A minibinder for a fatty-acid-binding-protein domain from Spiruromorpha

The target is a cytosolic fatty-acid binding proteins domain-containing protein from Spiruromorpha, and the sequence used may be only one domain of it. Proteins of this family typically carry fatty acids and similar lipids inside cells. All the structures, contacts and outcomes described here were computed, and none was measured.

Target sequence: MKLNFSWLSSLLLLTLPYVLPTNFKKLPSVFFGKYTLKKSINLDEYLTARGYKWFTRRLILIASVTKIIREAASGLPSRYDMETLTWKKNVLYTDFTLGTSFLSSHLEDGLFNVTIDICEDGTVMTENVIRLENPEDNEMFRYTREDDYLIMRTTWKGVNAAGFYRKVCSYDRNNYAEFC

The binder is a minibinder of 76 residues, and the work began from this design.

Starting binder sequence: QKAGRYTNEEAIEILEELDAEVKAIIADGPLTDEQQAAIFERLARLLQNVEDPQDEEVKAAMVRIVERVEDSADDQ

Co-folded model of the target and the binder:
């Protein structure tokens, strides 16, 4: 009995997805959420070292900086979106995979090479931001989850800064914010 | 007495009036520290009381004032 080409092609297509595992890392779901800056350590000093002027710095510290981390709106597996919302400028990373760089704007002017990644034990999400025109301008932001906080840490020119972003809970009275 | 949030249209009107005041002051010379602090307090209060601080027109109006103030400080 002779197998036709179309039958063999169908069998090959059915087996390829099961043999080729996804190589994309997964971001732990504990990081997903909307978070609002509530408290900081040395953030004004950090922003000064970055060259922000006093008017811009003070407004950043007073206005609610919001960070959103979620599965990508595209619905593609192992893809994520991340937003940073400020009084001045918003930054949106869309459809990124962990460990793979992409070009983006950031809060400062210019174009940046950005990599979001997760450490081996899944406890630290990293954001590496490298200015394309000056790669010595290379920053690492480290994010951890503690209770209802997302804690962002960075170091620039000897200034160790932290931002404490509290998770925004549902206002649904049936949930009483217990389902953050 | 201030009781509620500004609509976005009200916030834009307030910011346009403030920017006109800032332009007029800068035309006479650099802003004093006291003037900068007063402008800051007005902007901060607006952000805390506007209906939608993420509205793009509100943010653009805020940015115009902040850039004018900060650029004036650089041009002395």
């Amino acid at each position: 009995m002779k197998l036709n080409f179309s039958w063999l092609s169908s069998l090959l297509l059915l087996t390829l997805p099961y043999v080729l595992p996804t190589n994309f890392k997964k971001l732990p779901s504990v990081f997903f959420g909307k978070y609002t800056l509530k408290k900081s350590i040395n953030l004004d000093e950090y922003l000064t070292a970055r060259g922000y002027k006093w008017f811009t710095r003070r407004l950043i510290l007073i206005a609610s900086v919001t960070k959103i981390i979620r599965e990508a709106a595209s619905g593609l597996p192992s893809r994520y979106d991340m937003e940073t919302l400020t009084w001045k400028k918003n930054v949106l990373y869309t459809d990124f995979t962990l460990g793979t760089s992409f070009l983006s704007s950031h809060l400062e002017d210019g174009l940046f090479n950005v990599t979001i990644d997760i450490c081996e034990d899944g406890t630290v999400m990293t954001e590496n931001v490298i200015r394309l025109e000056n790669p010595e301008d290379n920053e690492m932001f480290r994010y951890t989850r503690e209770d209802d906080y997302l804690i962002m840490r960075t170091t620039w020119k000897g200034v160790n800064a932290a931002g404490f972003y509290r998770k925004v809970c549902s206002y649904d009275r049936n949930n009483y914010a217990e389902f953050c | 007495q201030k009781a509620g949030r500004y609509t976005n249209e009200e916030a834009i009107e307030i910011l346009e009036e403030l920017d006109a005041e800032v332009k007029a002051i800068i035309a006479d010379g650099p802003l004093t520290d006291e003037q900068q602090a007063a402008i800051f307090e007005r902007l901060a209060r607006l952000l805390q009381n506007v209906e939608d601080p993420q509205d793009e027109e509100v943010k653009a109006a805020m940015v115009r004032i902040v850039e004018r103030v900060e650029d004036s400080a650089d041009d002395q």

The site on the target combines a helical stretch, W54 to I62, with the neighbouring residues K53 and A63 to T66, and a second segment, L85 to N90. It is largely greasy and aromatic (W54, F55, L59, I62, W87), but it has positive charges at its edges (K53, R58, K88, K89) and polar groups at T56, T86 and N90. The starting binder met it with helix 2, helix 3 and the loop between them. In helix 2, F40 lay against W54, F55, R58, L59 and I62. In the loop, Q54 hydrogen-bonded to N90 and to the backbone of T86. In helix 3, K59 made the same two hydrogen bonds, while E70 bonded to T56 and touched K53 and F55.

The first mutant carried Q54Y+K59Q+V63L. The mutations appeared to improve binding to the target, by a plain margin in the prediction, and this mutant became the baseline. Y54 in the loop exchanged the glutamine's bond to T86 for side-chain hydrogen bonds to T66 and the backbone of S64, and it lay against T66, L85 and T86. Its own backbone now bonded to N90. Q59 kept both of the lysine's hydrogen bonds and also touched K89. L63 reached W87 as well as K88. Tyrosine's larger, aromatic side chain probably helped cover this part of the site, but the three mutations were not separated.

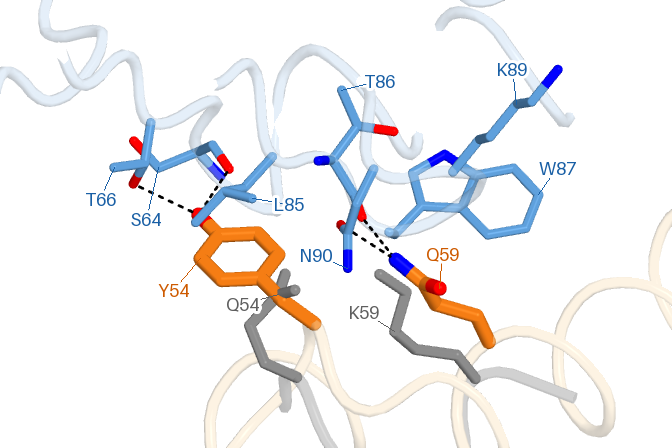
Close-up of Q54Y and K59Q, with the old side chains in gray, the new ones in orange, and target residues S64, T66, L85, T86, W87, K89 and N90 in blue. Each close-up shows one of several predicted models, with close polar atoms joined by dashes; the description keeps to bonds found in a majority of the models.

The next mutant was Y54S+E70Q. Swapping in this pair was predicted to leave the binder a much weaker binder of the target, so the baseline stood. Y54 had been holding S64, T66 and N90, and E70 had been holding K53, F55 and T56. The model gave no trustworthy placement for the mutant, so its new contacts cannot be read. Serine is far smaller than tyrosine and glutamine lacks glutamate's charge; either loss may have mattered.

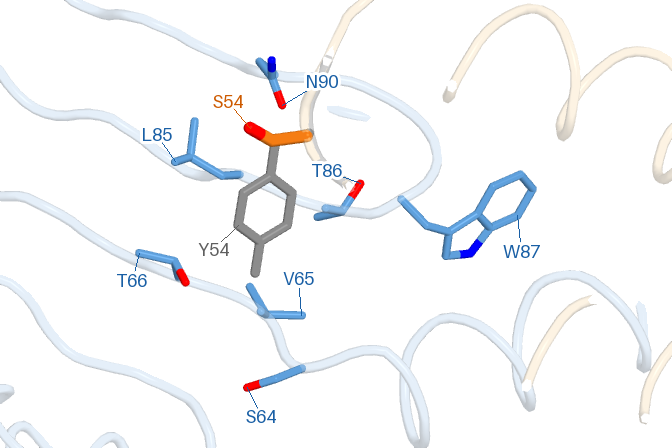
Close-up of Y54S, with the mutant laid onto the baseline's pose, beside target residues S64, V65, T66, L85, T86, W87 and N90.

Change: F40H+A44N+L63Y. Predicted effect on the binder's hold on the target: looser, and the baseline was kept. H40, in the middle of helix 2, still touched F55, R58 and L59 and gained a hydrogen bond to the backbone of L59, but it lost I62. N44 made a new contact with I62, and Y63 kept the leucine's contacts with W87 and K88. One possible reason is that histidine fills greasy space less well than phenylalanine, though the other two mutations may share the blame.

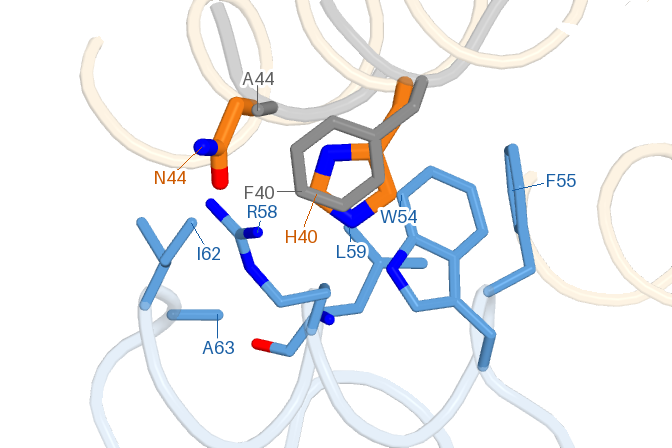
Close-up of F40H and A44N beside target residues W54, F55, R58, L59, I62 and A63.

The predicted binding call for L63V+V66Y against the target was essentially no change, and the mutant was not carried forward. V63 kept K88 but lost W87. Y66, on helix 3, kept F55 and W87 and added T56, including a hydrogen bond to it. Nearby, E70 lost its touch on F55 and its bond to the backbone of T56, while Y54 moved a hydrogen bond from the backbone of S64 to that of V65. The gains and losses may simply have offset one another.

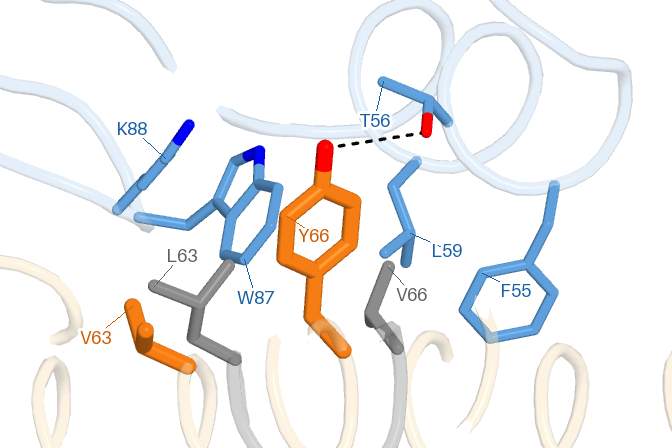
Close-up of V66Y and L63V beside target residues F55, T56, L59, W87 and K88.

The mutant L43Y+E70M came next. Its predicted outcome was a large reduction in binding, and the baseline remained. L43 in helix 2 had touched F55 and L59; Y43 kept only L59. E70 had bonded to T56 and touched K53 and F55; M70 kept only K53. Y54 also lost its bond to the backbone of S64. Methionine cannot replace glutamate's charge or its hydrogen bonds, which may explain part of the loss, but the share due to L43Y is unknown.

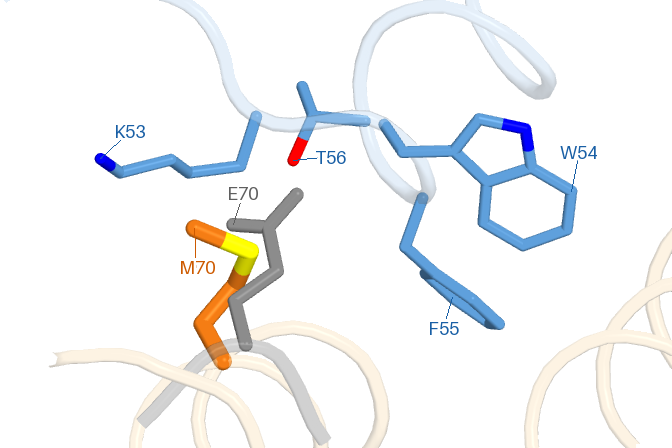
Close-up of E70M beside target residues K53, W54, F55 and T56.

For the A44Q+Y54G+E70P mutant, the interface with the target was predicted to bind far worse, and it was set aside. Q44 gained contact with I62. G54 kept only the backbone hydrogen bond to N90, losing everything the tyrosine side chain had made. P70 held nothing steadily, although neighbouring D71 picked up K53. Glycine has no side chain with which to cover T66, L85 and T86, a likely contributor to the loss.

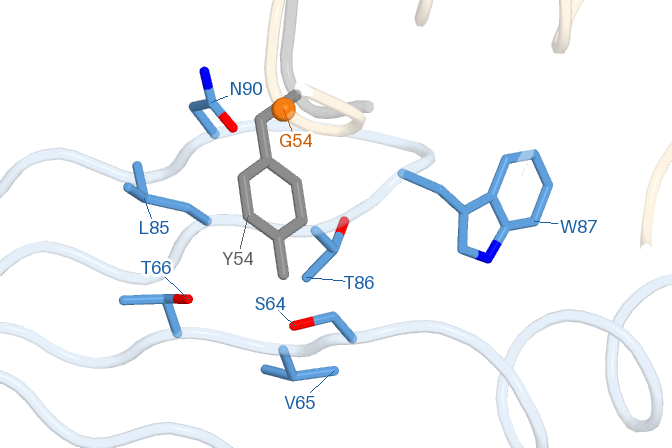
Close-up of Y54G beside target residues S64, V65, T66, L85, T86, W87 and N90.

The mutant F40H+Y54D+V66I appeared, in the prediction, to impair binding to the target severely. The baseline was unchanged. The three original residues covered much of the site: F40 the helix from F55 to I62, Y54 the patch around T66 and N90, and V66 both F55 and W87. No reliable pose was found for the mutant, so the contacts cannot say which mutation did the damage. Aspartate is small and has no aromatic ring, so it would probably cover the Y54 patch poorly.

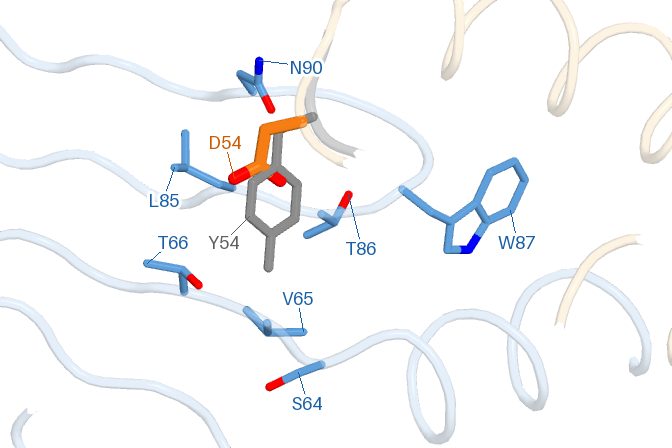
Close-up of Y54D, with the mutant laid onto the baseline's pose, beside target residues S64, V65, T66, L85, T86, W87 and N90.

Swapping in F40E+A44V was predicted to leave the binder about as good a binder of the target, and the baseline was retained. E40 gave up L59 but kept F55, R58 and I62, and formed a salt bridge with R58. V44 touched I62. Elsewhere, L43 lost L59 and L47 lost W87. The attraction between glutamate and the positively charged R58 may have made up for the lost aromatic ring.

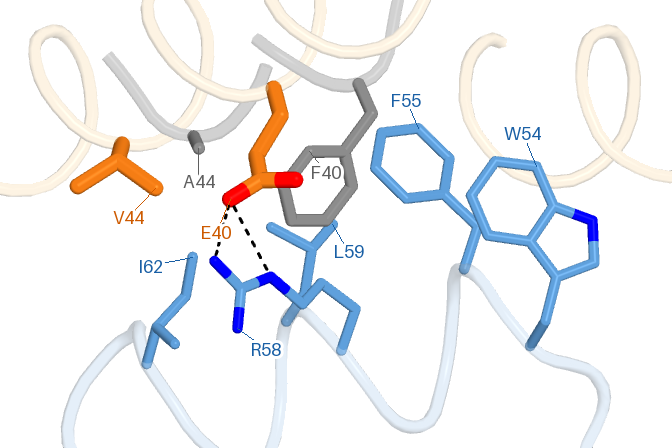
Close-up of F40E and A44V beside target residues W54, F55, R58, L59 and I62.

Change: L43F+Q59L. Predicted effect on the binder's hold on the target: much looser, so nothing was carried forward. F43 kept the leucine's contacts with F55 and L59. L59 of the binder, by contrast, touched only W87, losing K88, K89 and the hydrogen bonds to N90 and the backbone of T86. Leucine's side chain cannot hydrogen-bond, which is the likelier cause, though L43F was not tested alone.

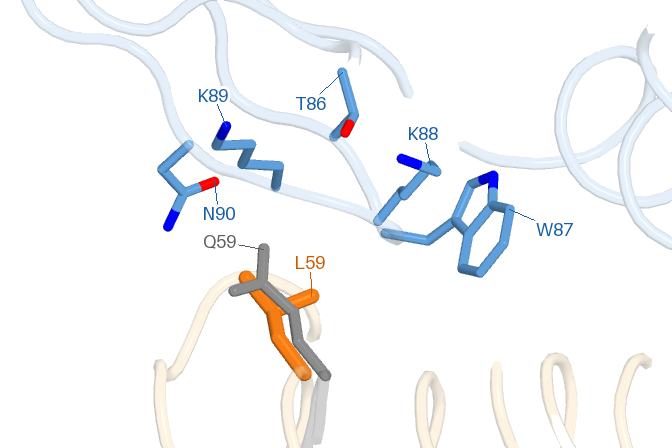
Close-up of Q59L beside target residues T86, W87, K88, K89 and N90.

The predicted binding call for F40L+M62T+D74Y was close to no change, and the baseline stayed. L40 retained all four of phenylalanine's partners, F55, R58, L59 and I62, and T62 still touched W87. Y74 lost the salt bridge that D74 had made with K53. In helix 2, L47 gained L59 and Q48 gained a hydrogen bond to the backbone of I62. Leucine is also greasy, which probably let it stand in for phenylalanine.

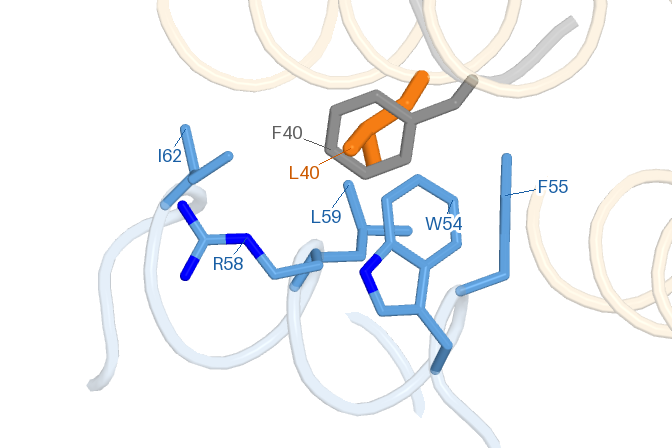
Close-up of F40L beside target residues W54, F55, R58, L59 and I62.

The mutant V66N+E70L was considered next, and it was predicted to do almost nothing to binding. The baseline was kept. N66 lost F55 but held W87 and gained a hydrogen bond to T56. L70 kept K53 and lost F55 along with both of glutamate's hydrogen bonds to T56. The new bond from N66 may have partly compensated for those lost at position 70.

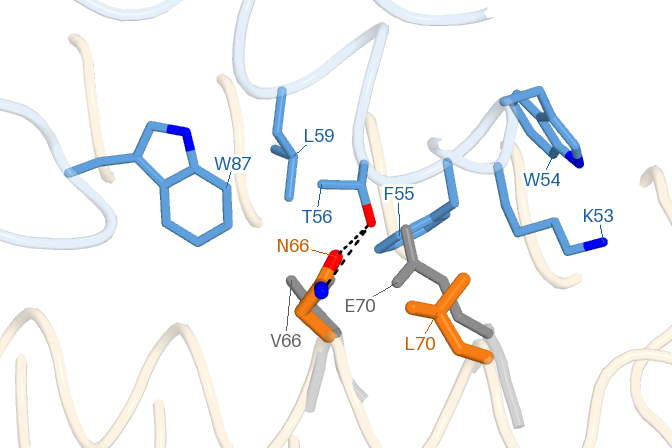
Close-up of V66N and E70L beside target residues K53, W54, F55, T56, L59 and W87.

For the A44M+P53V+Q59N mutant, the interface with the target was predicted to bind worse, and it was not adopted. M44 gained I62, and V53 changed little, with only marginal contacts in the loop. N59 still touched W87 and K88 but lost K89 and both hydrogen bonds. Asparagine is shorter than glutamine and may not have reached the same partners.

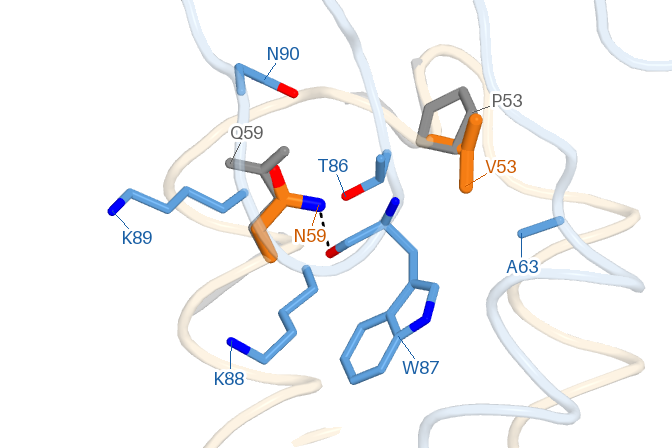
Close-up of Q59N and P53V beside target residues A63, T86, W87, K88, K89 and N90.

The mutant L47N+E70Q appeared, in the prediction, to impair binding to the target severely, leaving the baseline in place. L47 had touched A63 and W87 from helix 2, and E70 had held K53, F55 and T56. Again no dependable pose emerged, so the new contacts are unknown. Asparagine is a polar replacement in a greasy spot, while glutamine removes a negative charge near K53; the pair does not show which counted more.

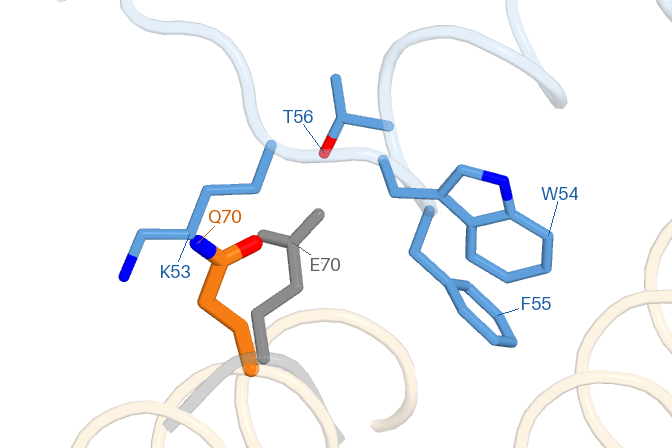
Close-up of E70Q, with the mutant laid onto the baseline's pose, beside target residues K53, W54, F55 and T56.

Swapping in A3G+Q48L+D71E was predicted to leave the binder about equally good, and the baseline did not change. Neither position 3 nor position 71 had a steady target contact before or after, and residue 48 only grazed I62 in both versions. With so little of the interface altered, a flat result is unsurprising.

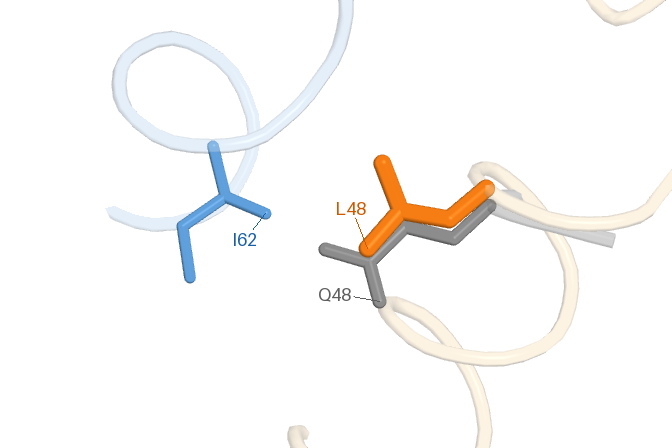
Close-up of Q48L beside target residue I62.

The predicted binding call for D33N+A37R against the target was a plain gain, and this mutant became the new baseline. Both positions are in helix 2, and neither had touched the target. N33 still did not, whereas R37 now lay against W54. Y54 lost its hydrogen bond to the backbone of S64. Arginine's long side chain can reach an aromatic surface that alanine cannot, which may account for the gain, though any part played by D33N is unresolved.

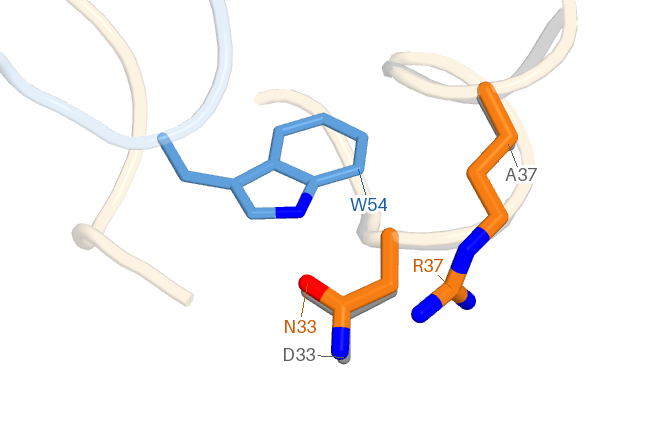
Close-up of A37R and D33N beside target residue W54.

That last mutant was the best design overall, predicted to bind far better than the starting one. It carries D33N, A37R, Q54Y, K59Q and V63L.

Final binder sequence: QKAGRYTNEEAIEILEELDAEVKAIIADGPLTNEQQRAIFERLARLLQNVEDPYDEEVQAAMLRIVERVEDSADDQ

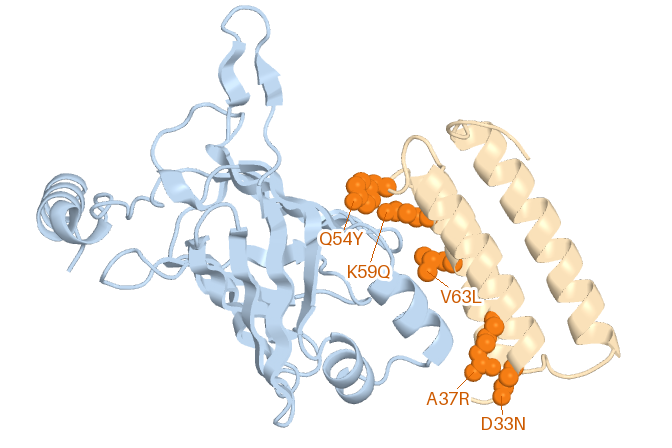
The whole final complex, with the target in pale blue, the binder in pale orange, and the side chains that differ from the start shown as orange spheres.

For this target, the predictions favor a greasy face on helix 2, a tyrosine in the loop, and a polar, hydrogen-bonding edge on helix 3. Position 40 should cover F55, R58 and I62: phenylalanine did so, leucine and glutamate were tolerated, and histidine appeared only in weaker mutants. Leucine is the safer choice at 43 and 47, since every mutant changed there lost ground, always alongside another mutation. Position 37 seems to suit a long side chain that can reach W54. Position 54 favors tyrosine; serine, glycine and aspartate all came with large predicted losses, though never alone. Position 59 favors glutamine, long enough to bond with N90 and the backbone of T86, over leucine or asparagine. Position 66 is more forgiving, as tyrosine and asparagine both passed without a clear change. Glutamate is the best-supported choice at 70, near K53 and T56: glutamine, methionine and proline all accompanied large losses, although leucine was tolerated beside V66N. What to avoid, on this evidence, is shrinking the loop tyrosine, removing the hydrogen bonds at 59, or putting polar residues into the greasy part of helix 2 without a partner such as R58 to meet them.